# Replacing residues in a nanobody against dihydroneopterin aldolase

The target is dihydroneopterin aldolase from Alphaproteobacteria.

Target sequence: MPESNLKRHFQLYGIEVICSIGIHQFERDAPQRILIDLDVHLDPDKEPSADNIKEALDYDTVRSAVLELSKSTHFDLQETLARQIFDLVLKMPTVIGVSVRTCKPDVYSDIREAAYILSNC

Starting nanobody, numbered sequentially like the target: DVQLVESGGGLVQAGGSLRLSCAASGFSFGQVIGYWGRQAPGKGREWVSGILASTDDTAYASSVKGRFTISRDNAKNTLYLQMNNLKPEDTALYYCVKEEKRSPGSYNPHARKYYWGQGTQVTVSS

The predicted pose of the binder on its target:
Amino acid sequence: MPESNLKRHFQLYGIEVICSIGIHQFERDAPQRILIDLDVHLDPDKEPSADNIKEALDYDTVRSAVLELSKSTHFDLQETLARQIFDLVLKMPTVIGVSVRTCKPDVYSDIREAAYILSNC
Amino acid sequence: DVQLVESGGGLVQAGGSLRLSCAASGFSFGQVIGYWGRQAPGKGREWVSGILASTDDTAYASSVKGRFTISRDNAKNTLYLQMNNLKPEDTALYYCVKEEKRSPGSYNPHARKYYWGQGTQVTVSS
Repeated sequence: MPESNLKRHFQLYGIEVICSIGIHQFERDAPQRILIDLDVHLDPDKEPSADNIKEALDYDTVRSAVLELSKSTHFDLQETLARQIFDLVLKMPTVIGVSVRTCKPDVYSDIREAAYILSNC
Repeated sequence: DVQLVESGGGLVQAGGSLRLSCAASGFSFGQVIGYWGRQAPGKGREWVSGILASTDDTAYASSVKGRFTISRDNAKNTLYLQMNNLKPEDTALYYCVKEEKRSPGSYNPHARKYYWGQGTQVTVSS
């Protein structure tokens, strides 16, 4: 009975990538630093029953897929990048919820981060 | 004061190699992205390669990927570009580039600002 209300998630914060993003001419050609934070919510009914990596979502697989997608093409908008990351991660086994934060930390001298969040959780 | 001093350019035969250097002062490549850019005769400036300060993650223009390698030596605050299998179309003035954050109230607050060095000439003969 106490365990029926358990929630499971993990966080991958501060994923750093050099990414081609933006609408201005040099931005279309010149990549920039992007920070990506993920919250990944997992199906409570699919908790590993044994101490076995085959029964768990592999953090390295999630990280590598997000990095590969981020470097795969040019993006005009943070919204497009965030949507593609969201859809990619939500399709992974055991995943029931995703929150994606994409951030341009180097744009303004007086703003720490210009970020966009897409979330269903 | 920010200074970017490029060196290592010259005349080279097609298929040859050159290594460019950029000595920097007034900031650290260990704290900001370093870029190489270039401008071919009669053409606009284009980016060539970039390297992240924190993780050594790199990016390359499609025209140079697999042939050029960017690297950084933080102790010397120096950025490098190893250029292999050079082609005549690589002929250009090559620049070390630093991005600057935009100030509040700039005319175009969404435009990224760049500081460009003086450049070093690379000429590739056929």

All structures and effects on binding here are computed estimates, untested by experiment.

## Asn108Ser

Asn108, in the nanobody's CDR3, only grazes the target's His24. If Asn108Ser is introduced, the predicted verdict for binding is no real change. Serine finds no lasting partner, suggesting that the original touch matters little. The starting sequence remains the working design.

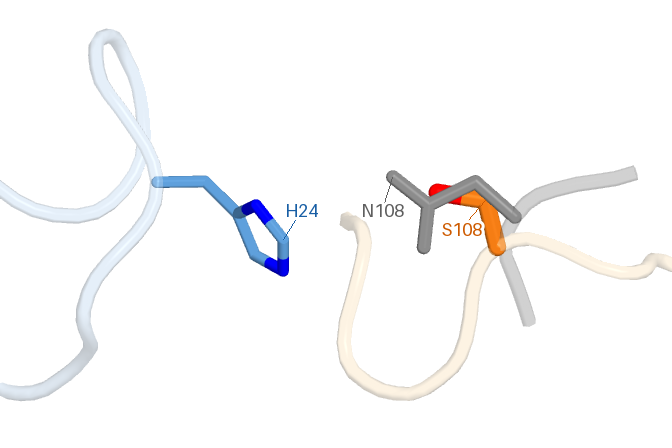
Asn108Ser beside the target's His24, with the old side chain gray, the new one orange and target residues blue. Each close-up shows one of several predicted models, with close polar atoms joined by dashes; a bond that most other predictions lack is treated as absent in the text.

## Tyr107Pro, Asn108Ser and His110Arg

All three sit in CDR3. Tyr107 has no stable target contact, Asn108 grazes the target's His24, and His110 brushes both His24 and the target's Tyr108. The variant's predicted affinity, set against the working design, comes out ahead, and all three replacements are kept.

Arg110 now rests against the target's Tyr108, Ser108 skims its Ser109, and Pro107 makes no lasting contact. The nanobody's Arg102 gains packing, while its Ile33 and Lys101 lose some. Arginine suits an aromatic neighbor and proline may stiffen the loop, but neither can be credited separately.

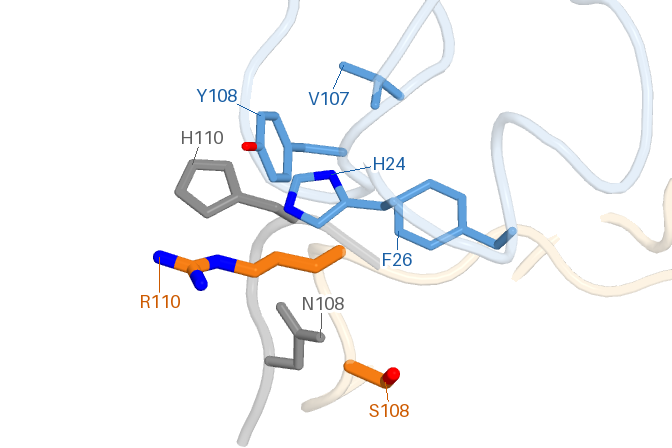
His110Arg and Asn108Ser with the target's His24, Phe26, Val107 and Tyr108.

## Arg112Asn

Arg112 of CDR3 hydrogen-bonds to the target's backbone at Ala30 and Pro31 and lies against its Gln32. The predicted effect of Arg112Asn is that binding gets weaker, so arginine stays. The variant cannot be placed reliably on the target. Asparagine can form hydrogen bonds, but is probably too short to make these ones.

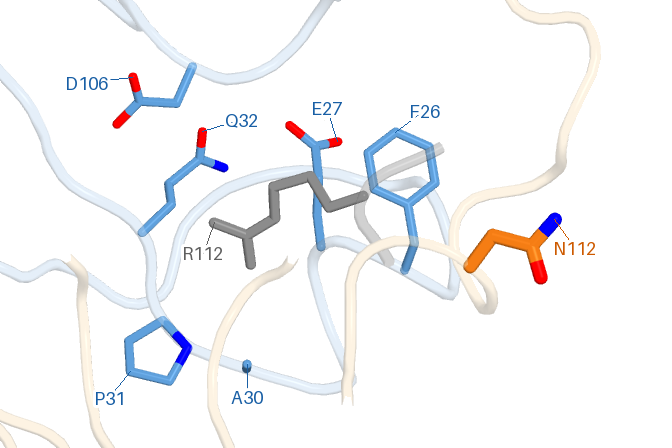
Arg112Asn overlaid on the earlier pose, near the target's Ala30, Pro31 and Gln32.

## Gly50Pro, Leu52Lys and Asp57Ser

In CDR2, Gly50 lightly touches the target's Ile18, and Leu52 nestles against its Glu16, Val17, Ile18 and Arg33. Asp57 contacts Ile18, hydrogen-bonds to its backbone and forms a salt bridge with the target's Lys71. With all three replacements, the binder is predicted to be a far weaker hit than the working design and is dropped.

No dependable pose emerges. Lysine brings charge to a partly hydrophobic patch beside an arginine, serine cannot make the salt bridge, and proline may distort the backbone. Any of these could contribute.

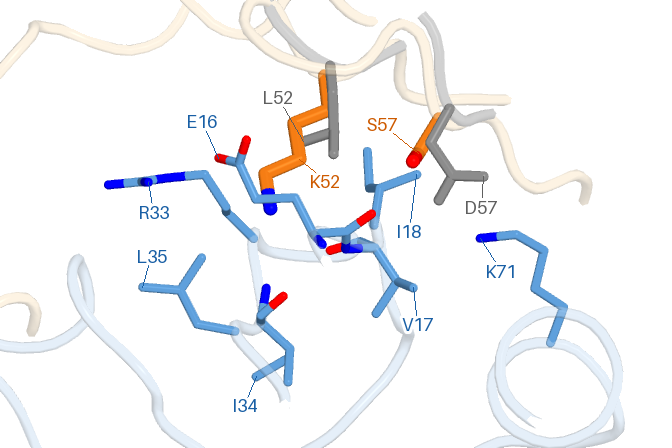
Leu52Lys and Asp57Ser overlaid on the earlier pose, with the target's Glu16, Ile18, Arg33 and Lys71.

## Ser54Leu, Glu99Asp and Ser108Gln

Ser54 of CDR2 hydrogen-bonds to the target's Glu16. In CDR3, Glu99 and Ser108 just reach the target's Asp106 and Ser109, respectively. With these replacements, the computed verdict is severe impairment, and none is kept.

The modeled placement is too uncertain to read contacts from. Leucine's side chain cannot donate a hydrogen bond, which is a plausible cost, though the CDR3 replacements may share the blame.

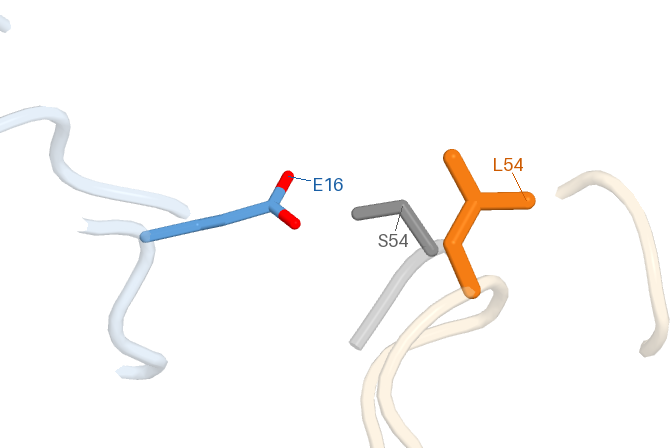
Ser54Leu next to the target's Glu16.

## Arg112Leu

The nanobody's Arg112 still lies along the target's Gln32 and bonds to the backbone of Ala30 and Pro31. The modeled affinity of the Arg112Leu variant comes out behind, so the working design stands. Again there is no trustworthy pose. With both a polar and a hydrophobic substitute falling short, this arrangement seems to rely on arginine's long reach to the target backbone.

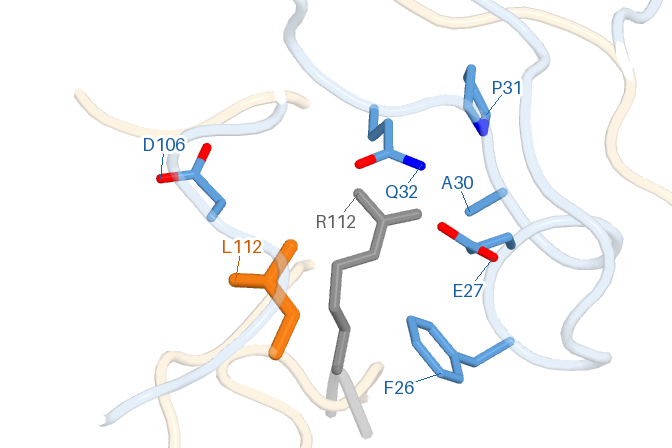
Arg112Leu among the target's Phe26, Ala30, Pro31, Gln32 and Asp106.

## Leu52Gly, Asp57Trp and Arg112Asn

The nanobody's Leu52 covers the target's Glu16 to Ile18 and Arg33, Asp57 engages Ile18 and Lys71, and Arg112 holds the stretch from Ala30 to Gln32. The predicted effect of replacing all three is that binding gets much weaker, and the variant is set aside.

It finds no convincing position on the target. Arg112Asn is already unfavorable alone, and the larger drop suggests a further cost from losing the leucine's packing, the aspartate's charge, or both.

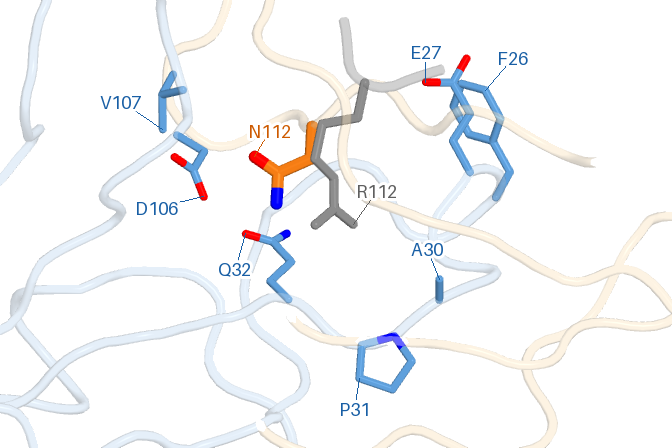
Arg112Asn with the target's Ala30, Pro31, Gln32 and Asp106.

## Phe29Ser

Phe29, in CDR1, has no persistent contact with the target. The binder with Phe29Ser is a stronger predicted hit and becomes the working design.

Ser29 does not engage the target either, but its neighbors shift. The nanobody's Val32 now meets the target's Arg33, and its Ile33 settles against Ile18 and Pro31. Meanwhile, the nanobody's Tyr35 loses its hydrogen bond to Pro31, and Ala59 and Arg102 give up some packing. Removing the bulky ring may let CDR1 sit differently, an indirect benefit.

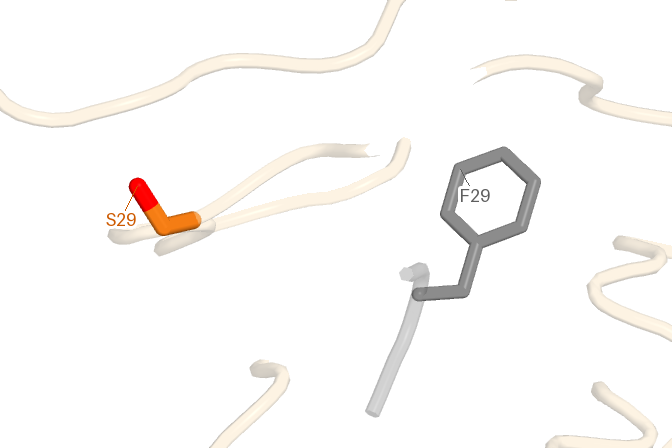
Phe29Ser with the earlier binder superimposed on the variant's pose and no target residue close enough to draw.

## Asp56Gly

Asp56 sits in CDR2 without a regular target partner. If Asp56Gly is introduced, the predicted verdict is improvement, and glycine is carried forward.

Gly56 also stays clear of the target, but the nanobody's Ala59 gains contact with the target's Lys71. Glycine permits backbone angles that other residues disfavor, so it may ease the CDR2 turn toward the helix that carries Lys71.

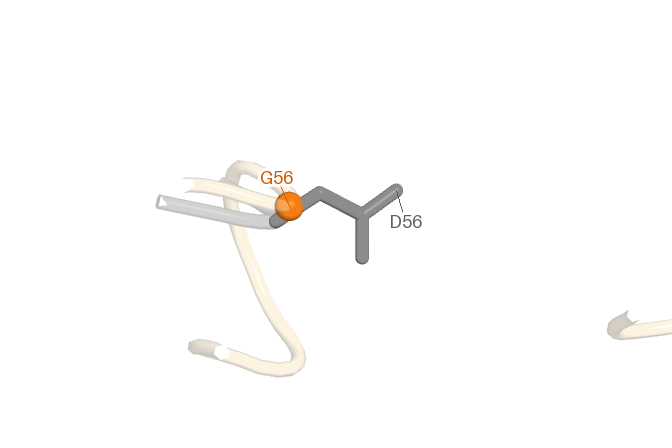
Asp56Gly, with no target residue near enough to be shown.

## Tyr35Phe, Ile51Leu and Pro109Leu

Tyr35 of CDR1 leans on the target's Ala30 and Pro31, and Ile51 of CDR2 grazes its Ile18. Pro109 of CDR3 shares a backbone-to-backbone hydrogen bond with the target's Ser109. The variant's computed affinity comes out behind, so it is not adopted.

Phe35 and Leu51 keep the same contacts, and Leu109 still bonds to Ser109 through its own backbone. The clearer losses lie elsewhere: the nanobody's Leu52 leaves Ile18, and its Lys101 loses a hydrogen bond to the target's Pro105 backbone and a salt bridge with Asp106. The loops have probably shifted, though which replacement moves them is unresolved.

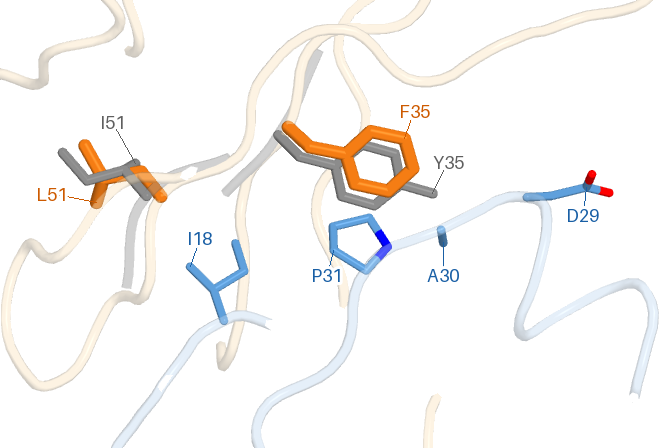
Tyr35Phe and Ile51Leu with the target's Ile18, Asp29, Ala30 and Pro31.

## Arg110Ser

By now, Arg110 of CDR3 only skims the target's Ser109. The expected effect of Arg110Ser is that binding gets neither stronger nor weaker, and arginine is retained. Serine keeps the faint touch, while the nanobody's Pro109 loses its backbone hydrogen bond to Ser109. Neither that bond nor the long charged side chain appears decisive here.

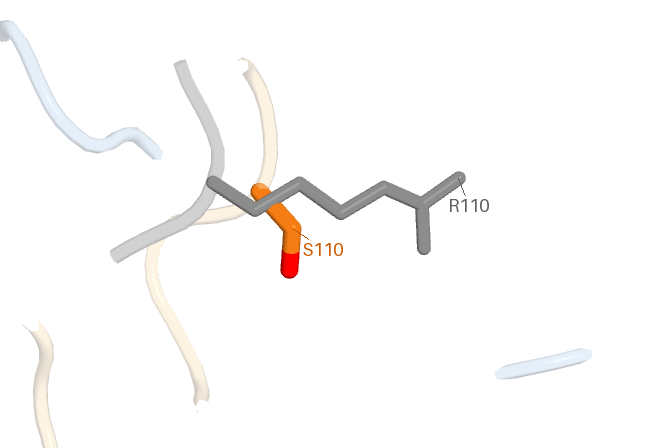
Arg110Ser, with no target residue within drawing range.

## Ile51Met

Ile51 of CDR2 makes only glancing contact with the target's Ile18. The binder with Ile51Met is modeled as a comparable hit, leaving the working design unchanged. Methionine touches Ile18 just as lightly, so exchanging these two hydrophobic side chains seems to offer the target little that is new.

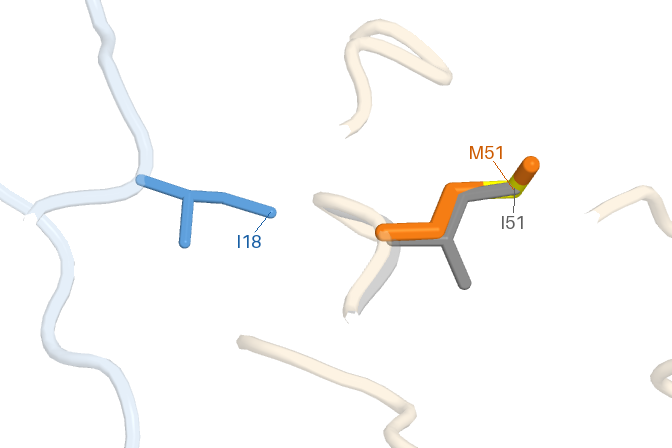
Ile51Met beside the target's Ile18.

## Arg112Leu, with Ser29 and Gly56 in place

The nanobody's Arg112 now lies against the target's Gln32 and Asp106 and hydrogen-bonds to the Asp106 backbone. Its earlier bonds to Ala30 and Pro31 are gone. If Arg112Leu is introduced here, the predicted verdict is improvement, and leucine joins the working design.

Leu112 retains just the packing against Asp106, so the contacts alone do not explain the gain. The reversal probably reflects context. Since the earlier attempt, Phe29Ser and Asp56Gly have arrived and the interface has rearranged, apparently freeing this position from its old anchoring role.

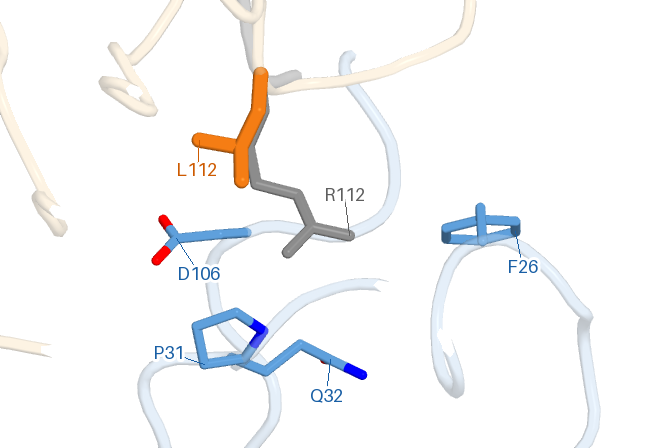
Arg112Leu with the target's Phe26, Pro31, Gln32 and Asp106.

## Gly50Ile, Ala59Gly and Tyr114Lys

In CDR2, Gly50 brushes the target's Ile18, while Ala59 fits against Ile18 and Lys71. Tyr114 of CDR3 just reaches the target's Ala30. The variant's expected affinity comes out behind, and it is discarded.

Ile50 gains packing with Ile18 and Pro31, but the nanobody's Ile33 loses both of those partners, along with the target's Arg33. Gly59 keeps only a faint touch on Ile18, and Lys114 grazes the target's Asp29. The new isoleucine may crowd out Ile33, although losing the alanine's methyl group or the tyrosine's ring could also matter.

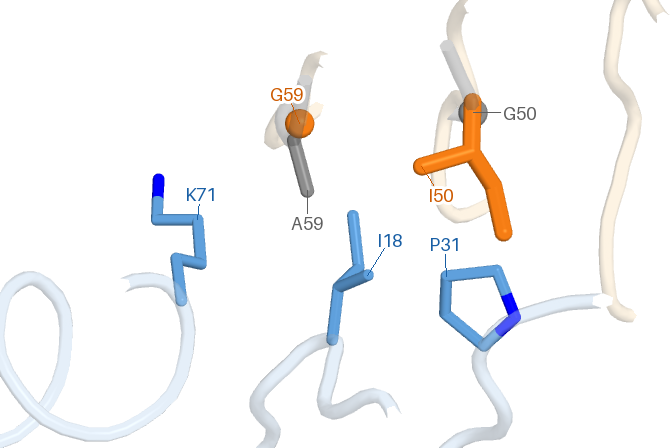
Ala59Gly and Gly50Ile with the target's Ile18, Pro31 and Lys71.

## Ser54Leu

Ser54 of CDR2 still hydrogen-bonds to the target's Glu16. The predicted effect of Ser54Leu on its own is that binding gets weaker, so serine stays.

Leucine hardly reaches Glu16, and the nanobody's Ala111 loses its packing against the target's Val107. A carboxylate is probably better served by a small hydroxyl than by a hydrocarbon, which also fits the earlier variant containing Leu54.

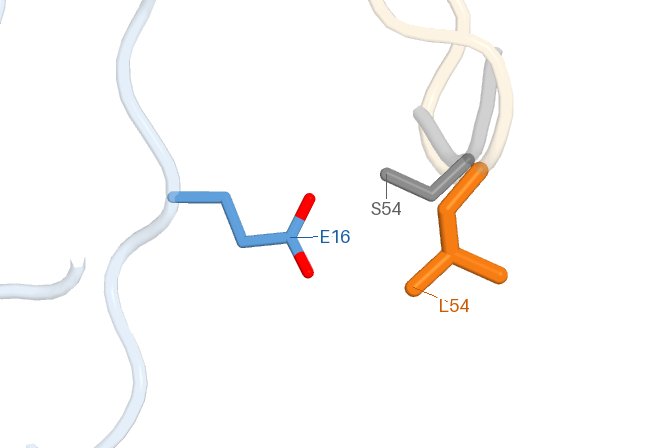
Ser54Leu alongside the target's Glu16.

## What this target asks of a binder

The best design overall carries Phe29Ser, Asp56Gly, Tyr107Pro, Asn108Ser, His110Arg and Arg112Leu. It is predicted to bind far better than the starting nanobody, with a confidently modeled interface.

Final sequence: DVQLVESGGGLVQAGGSLRLSCAASGFSSGQVIGYWGRQAPGKGREWVSGILASTGDTAYASSVKGRFTISRDNAKNTLYLQMNNLKPEDTALYYCVKEEKRSPGSPSPRALKYYWGQGTQVTVSS

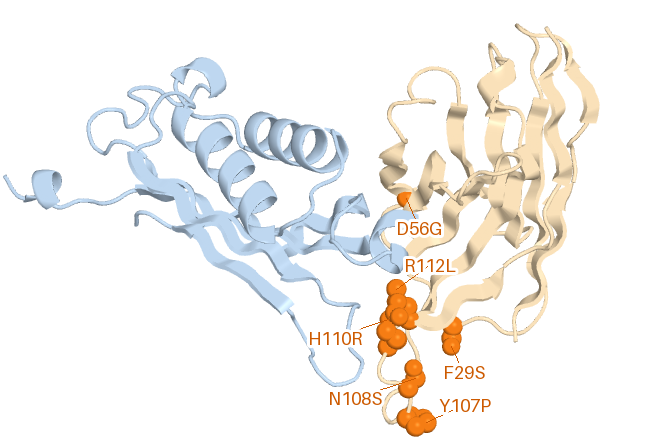
The final complex, with the target pale blue, the binder pale orange and side chains that differ from the start as orange spheres.

The predictions favor hydrophobic and aromatic side chains over the target's Ile18, Ala30 and Pro31, supplied by the nanobody's Ile33, Tyr35, Trp47, Leu52 and Ala59. Around that patch they favor matched polar partners: Ser54 for the target's Glu16, Asp57 for its Lys71, and Lys101 for its Asp106, even though that lysine also sits near the target's positive Arg33. Of these, only Ser54 is probed alone.

CDR3 adds backbone hydrogen bonds to the target's Val107 and Ser109. Nanobody position 110 tolerates either arginine or serine, and position 51 either isoleucine or methionine. Away from direct contact, the models prefer a small serine at 29 and glycine at 56.

They argue against a greasy side chain at nanobody position 54 and, less certainly because those replacements come in groups, against enlarging Gly50 or giving up Leu52 and Asp57. Position 112 depends on its surroundings: arginine is favored while it anchors the target's Ala30 and Pro31, and leucine once those bonds have gone.